Biochemist: The target is a bacterial cytokinin riboside 5'-monophosphate phosphoribohydrolase.

Target sequence: MRPPRAYENPEFMYSEHARSLRILAEYYYPLHRFDELGVTDTVVFFGSARIPAPEKRQKPNPHSRINEFDTFYDAAREVSRRLTSWNLETAVPKGRSFLVCTGGGPGIMEASNRGAYDAGGQSIGLNIELPKEQFPNPFISDELNFDFHYFFTRKFWFLYYARALIAFPGGYGTLDELFETLTLQQTMNIRNRVPVFLYGKRFWERLIDFDFLVEYGLISPQDRDLFQTVDTVQEAMDAMIPVLEKQL

Starting minibinder: SERERRNRRLVKRLARAQRRMGIKADEETERIAERILKRHPDLAVVLMTIAAMSPEEAAVLLRALIEEYGNE

Predicted starting complex, target first:
Amino acid sequence: MRPPRAYENPEFMYSEHARSLRILAEYYYPLHRFDELGVTDTVVFFGSARIPAPEKRQKPNPHSRINEFDTFYDAAREVSRRLTSWNLETAVPKGRSFLVCTGGGPGIMEASNRGAYDAGGQSIGLNIELPKEQFPNPFISDELNFDFHYFFTRKFWFLYYARALIAFPGGYGTLDELFETLTLQQTMNIRNRVPVFLYGKRFWERLIDFDFLVEYGLISPQDRDLFQTVDTVQEAMDAMIPVLEKQL
Amino acid sequence: SERERRNRRLVKRLARAQRRMGIKADEETERIAERILKRHPDLAVVLMTIAAMSPEEAAVLLRALIEEYGNE
Repeated sequence: MRPPRAYENPEFMYSEHARSLRILAEYYYPLHRFDELGVTDTVVFFGSARIPAPEKRQKPNPHSRINEFDTFYDAAREVSRRLTSWNLETAVPKGRSFLVCTGGGPGIMEASNRGAYDAGGQSIGLNIELPKEQFPNPFISDELNFDFHYFFTRKFWFLYYARALIAFPGGYGTLDELFETLTLQQTMNIRNRVPVFLYGKRFWERLIDFDFLVEYGLISPQDRDLFQTVDTVQEAMDAMIPVLEKQL
Repeated sequence: SERERRNRRLVKRLARAQRRMGIKADEETERIAERILKRHPDLAVVLMTIAAMSPEEAAVLLRALIEEYGNE
């Protein structure tokens, strides 16, 4: 009886000696799937994991005002739906394909994958093992549903194919991903920069005073222009679609 | 050692790729990459793979790797 090939041996593959192989697998496996399916462009949706789907909404809780953000689920779902419809009707006939891409979890991520599903399109989930997020949302396309152990490989796949990014209200995870994107863009060639949209003017203006950073020289005026804010689904579409159409 | 010399050559190649993309890749970036390889010798294979990628892929992936391992 032949011994198993090294890559068929689980004891070896999960050992410290195989860490590089596991890291490279997280680069090559999504690449393989994307090549098979012709995926080269994405639109990334960030936002709170806590904002519930309509069917899961509960009575107002006196210890939390999260229910005041319920409409952002509906907005993310509708932005994603309209974006996916535009992709199928306009981009795909011209040989491009802009897929919705999320972190795969609940809340805004689910709403975003759900909107693509509503429009009859595919979407991507880049999941990661976290104590709070044990299961991918059910609206991710099966063939594009990935689970990462390493943060940097997942971050690479968020950014490398991204042609636009929209961030809905969220907590530290949303802010982390947003600021990693903005920081990377400060250092990149301007022609490689990804357009960034912040949905929900009141939330973002209450949370962060970007003009304050410019006033004190902590970021440049040009860095301030790395993003724009939108406040309705129609505003988001009017801002995003022309940017994506220029890339066709 | 021979491994250390190979690692230094690899780091310089990666720094050149980042500079082509307009990313500031100076002696500090090289020092961080060398420190990562000293702590994690097995990551040399990952960095060699990155060095063989297009400059665009290499720049993004290397920066993400440095952010994850560069502060250890």

Structural biologist: Every structure and binding outcome here comes from computation, not experiment.

Biochemist: With the starting binder as our reference, does predicted binding rise after V60F?

Structural biologist: No, it stays about flat. On binder helix 4, V60 touches the target's F156. Phenylalanine also reaches Y160, L184 and M188, but the wider contact brings no clear gain, so we keep valine.

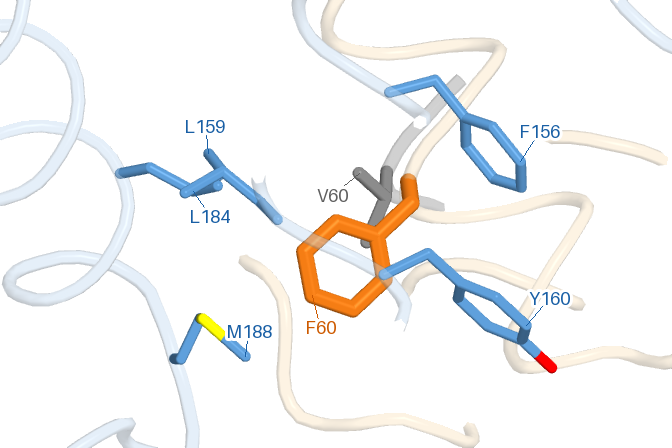
V60F beside target F156, Y160, L184 and M188, with the old side chain gray, the new one orange and target residues blue. The close-ups each come from a single predicted structure, whose polar contacts are dashed; the discussion ignores those that don't recur across predictions.

Biochemist: Do V46N and L61N together improve or worsen modelled binding?

Structural biologist: They worsen it greatly. In the reference, V46 on helix 3 rests against target S20, I23 and L24, and L61 against target F152 and F156. The variant cannot be placed reliably. Polar amides probably suit these largely greasy patches poorly, though neither swap can be blamed alone.

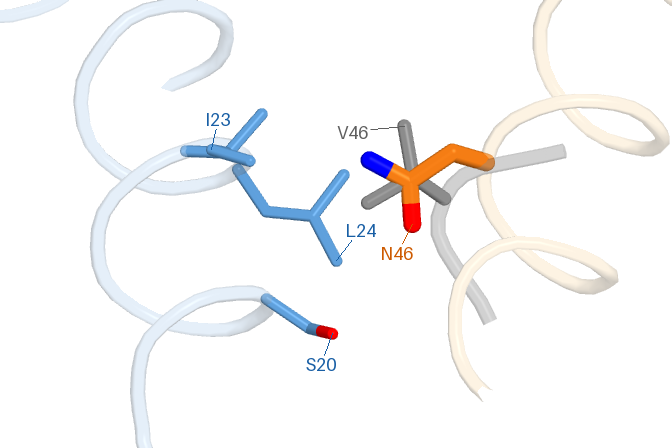
V46N laid onto the reference pose, near target S20, I23 and L24.

Biochemist: Hypothetically, would V46I with E57I make the binder worse or better?

Structural biologist: Far worse, by prediction, with no trustworthy bound arrangement. V46I adds bulk beside target S20, I23 and L24. E57I removes a glutamate that hydrogen-bonds to target Y27 and lies against F156 and Y160. Crowding, the missing bond or both could be responsible.

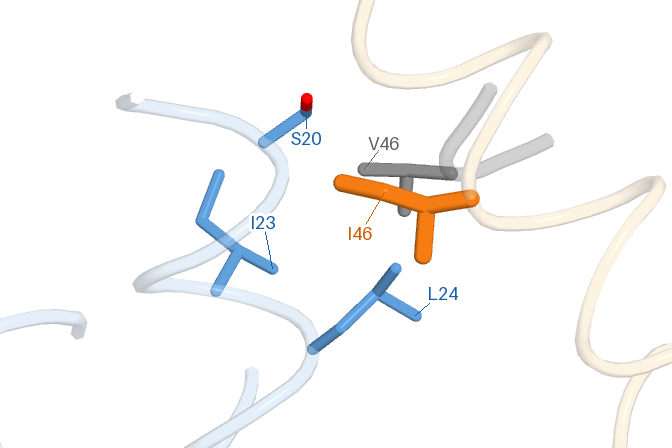
V46I with target S20, I23 and L24.

Biochemist: Would M53E tighten or loosen the predicted grip?

Structural biologist: Loosen it sharply. The binder's M53 leans on target Y27, and the glutamate variant has no dependable placement. Trading that nonpolar contact for a charge may be costly, so the reference stands.

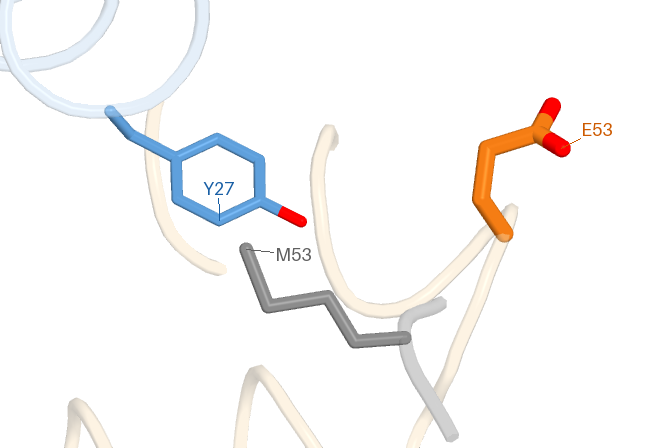
M53E laid onto the reference pose, beside target Y27.

Biochemist: Does computed binding rise after E68Y?

Structural biologist: No, it hardly moves. The binder's E68 touches target F151 and F152 and hydrogen-bonds to their backbone. Tyrosine gives up that bonding but lies against Y150 as well, perhaps an even trade. We keep glutamate.

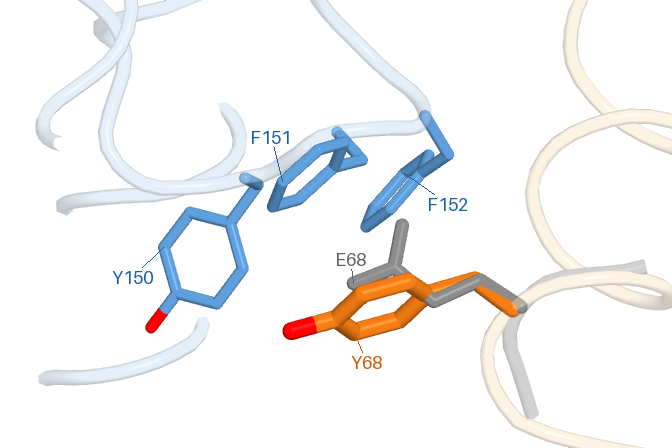
E68Y with target Y150, F151 and F152.

Biochemist: Can you tell me whether M21H improves or worsens binding?

Structural biologist: Neither; the prediction looks neutral. M21, on binder helix 1, only grazes target N189 and N192, and histidine makes no lasting contact. The binder's E57 gains some packing against target Y27, but the reference is unchanged.

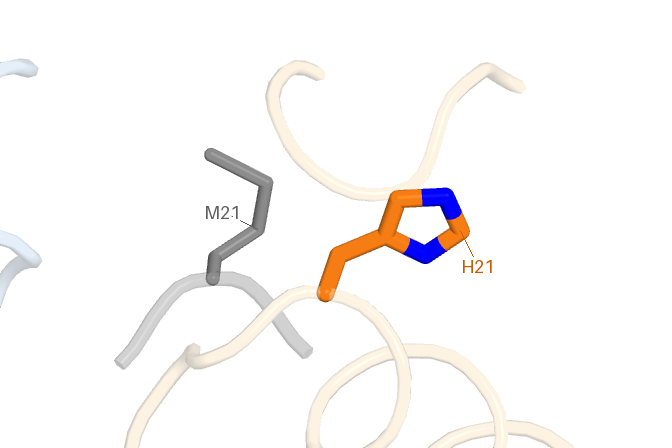
M21H with the old binder laid onto the new pose and no target residue close enough to draw.

Biochemist: Would Y69F make the binder worse or better?

Structural biologist: Neither, in the model. Both rings contact target F152, and phenylalanine also meets Y150. The hydroxyl seems dispensable in this setting, but removing it earns nothing clear, so tyrosine stays.

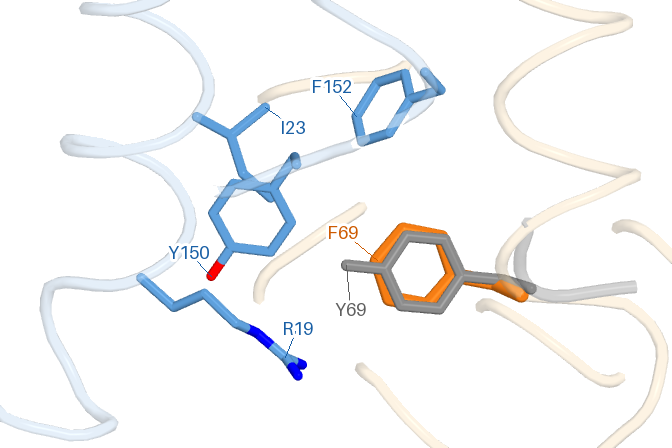
Y69F with target R19, I23, Y150 and F152.

Biochemist: Would E57L tighten or loosen the grip?

Structural biologist: It is predicted to loosen it badly, leaving the binder's position uncertain. Leucine could in principle cover target F156 and Y160, but it cannot replace glutamate's hydrogen bond to Y27. That suggests this position needs a polar tip.

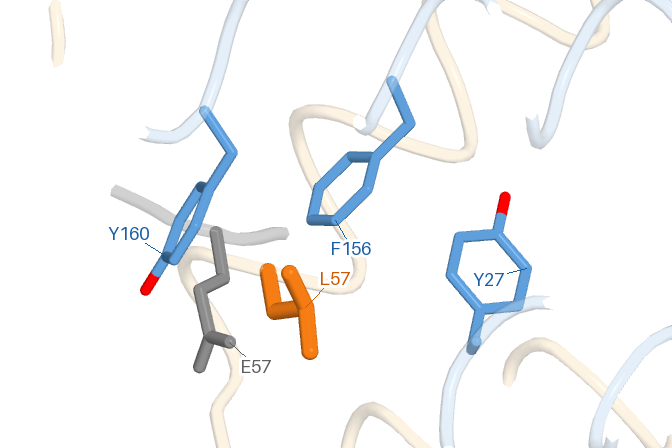
E57L with target Y27, F156 and Y160.

Biochemist: Does predicted binding rise after E57R with L65I?

Structural biologist: Yes, it rises greatly, and this becomes the reference. R57 lies along target Y27, F156 and Y160, and hydrogen-bonds to Y161 rather than Y27. Arginine's long stem and polar tip plausibly suit this aromatic patch. The binder's I65 touches target F152, as leucine does.

Elsewhere, binder M21, G22 and K24 gain backbone hydrogen bonds with target N192, N189 and T187, respectively. Binder H40 loses its bond to target R19, while T49 and M53 come away from target Y28 and Y27. With two swaps and such broad changes, neither earns the credit alone.

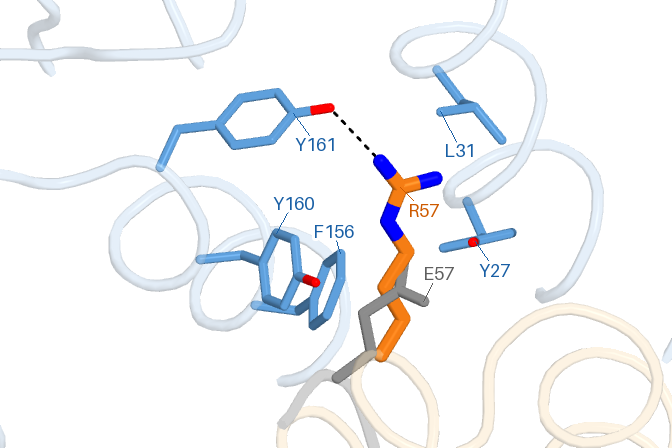
E57R with target Y27, F156, Y160 and Y161.

Biochemist: On this reference, does V60F improve or worsen modelled binding?

Structural biologist: It improves it, and we carry it forward. Valine here touches target F156 and Y160; the ring adds L159 and L184, and the binder's I23 also meets L184. It probably fills this hydrophobic patch better. Since the same swap is neutral in the starting design, its value seems to depend on the surrounding interface.

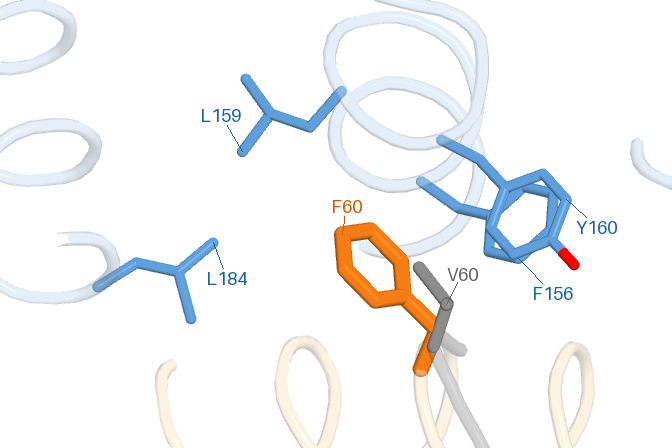
V60F with target F156, L159, Y160 and L184.

Biochemist: Would E68Y now make the binder worse or better?

Structural biologist: Again neither, by prediction. It exchanges a hydrogen bond to the backbone of target F152 for packing against F151 and F152. Binder R57 gains packing with target Y161, binder I23 leaves target L184, and binder E67 is no longer near the like-charged target E180. These changes may cancel, and glutamate stays.

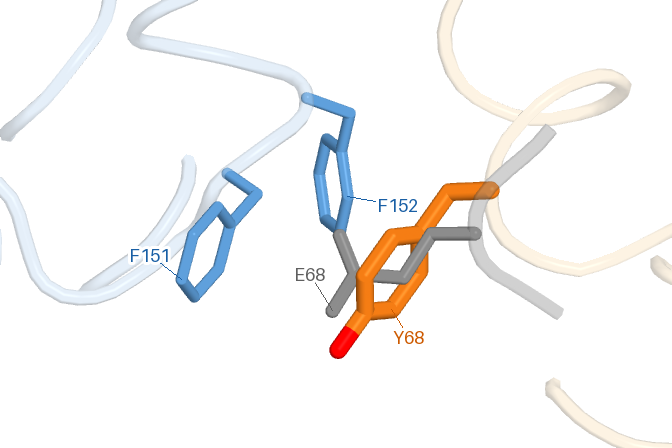
E68Y with target F151 and F152.

Biochemist: And would M53E, at this step, tighten or loosen the predicted grip?

Structural biologist: Tighten it, giving a new reference. M53 now has no stable partner, whereas glutamate touches target Y28 and hydrogen-bonds to it. In the starting design, where this swap does much harm, methionine has a contact with target Y27 to lose, which may explain the reversal. The shifts at binder R57, I23 and E67 match those of the previous, neutral step, so the Y28 interaction is the likelier source of the gain.

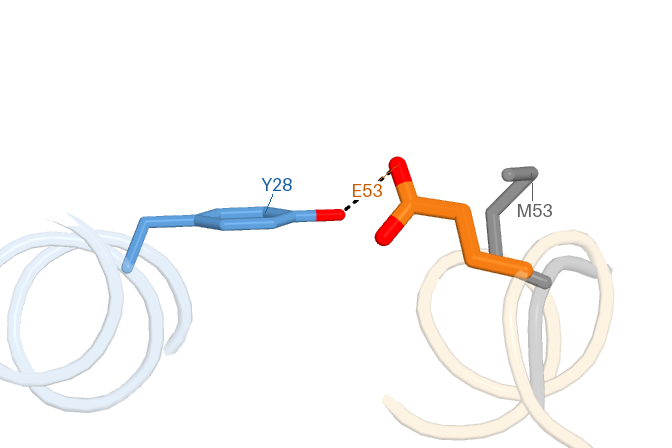
M53E with target Y28.

Biochemist: Does computed binding rise after L61K?

Structural biologist: No, it falls steeply, so leucine stays. L61 nestles against target F152, T153 and F156. Lysine keeps F152 and hydrogen-bonds to T153 but loses F156, and binder R57 loses its packing with target Y161. The new bond probably cannot pay for putting a charge among hydrophobic rings.

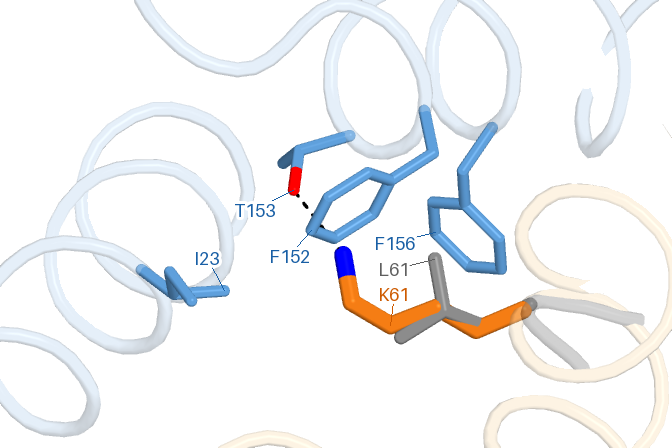
L61K with target I23, F152, T153 and F156.

Biochemist: Do F60V and Y69F together improve or worsen expected binding?

Structural biologist: They worsen it, and neither is kept. Valine loses target L159 and L184. F69 still touches target F152 but lacks the hydrogen bond that Y69 now makes to target R19. Among other shifts, binder E67 returns close to target E180. The earlier gain from V60F suggests that losing the ring matters, but this step cannot separate the two swaps.

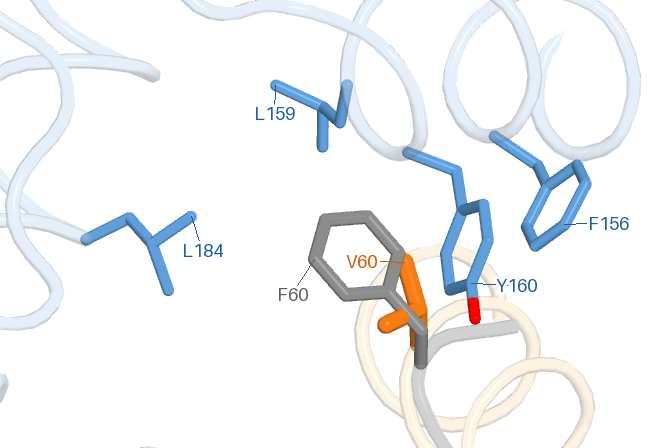
F60V with target F156, L159, Y160 and L184.

Biochemist: Hypothetically, would R63K make the binder worse or better?

Structural biologist: Neither, according to the prediction. R63 only brushes target L184 and T187, while lysine rests against L184 and hydrogen-bonds to T187. The contacts don't explain why this brings no gain. We keep arginine.

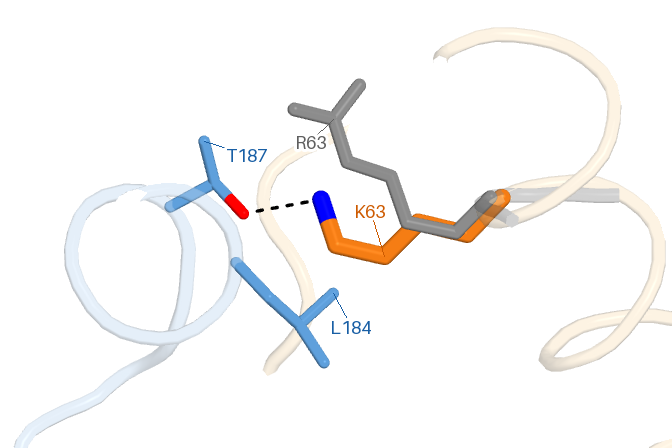
R63K with target L184 and T187.

Biochemist: Which design ranks best overall?

Structural biologist: The one carrying M53E, E57R, V60F and L65I, which is predicted to bind far better than the start and has a confidently modelled interface.

Its sequence: SERERRNRRLVKRLARAQRRMGIKADEETERIAERILKRHPDLAVVLMTIAAESPERAAFLLRAIIEEYGNE

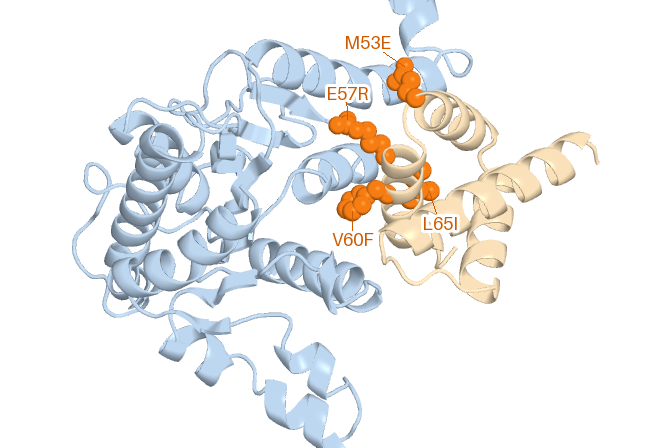
The whole final complex, with the target pale blue, the binder pale orange and side chains that differ from the start as orange spheres.

Biochemist: So what does this target want from a binder?

Structural biologist: The predictions favor a hydrophobic core on binder helices 3 and 4: V46 against target S20, I23 and L24; a large ring at 60 across target F156, L159, Y160 and L184; and aliphatic L61 and I65 against target F152.

Around that core, they favor polar side chains with partners: R57 bonding to target Y27 and Y161, and E53 to target Y28. The best model also has salt bridges from binder D42 and E67 to target R19 and K155, and backbone bonds from binder M21, G22 and K24, though no swap isolates those bonds.

They disfavor a charge at 61, asparagines at 46 and 61 together, and a purely aliphatic residue at 57, while extra contacts at 63, 68 and 69 bring no clear benefit. Context matters too: F60 and E53 are predicted to help only in designs that already carry R57 and I65.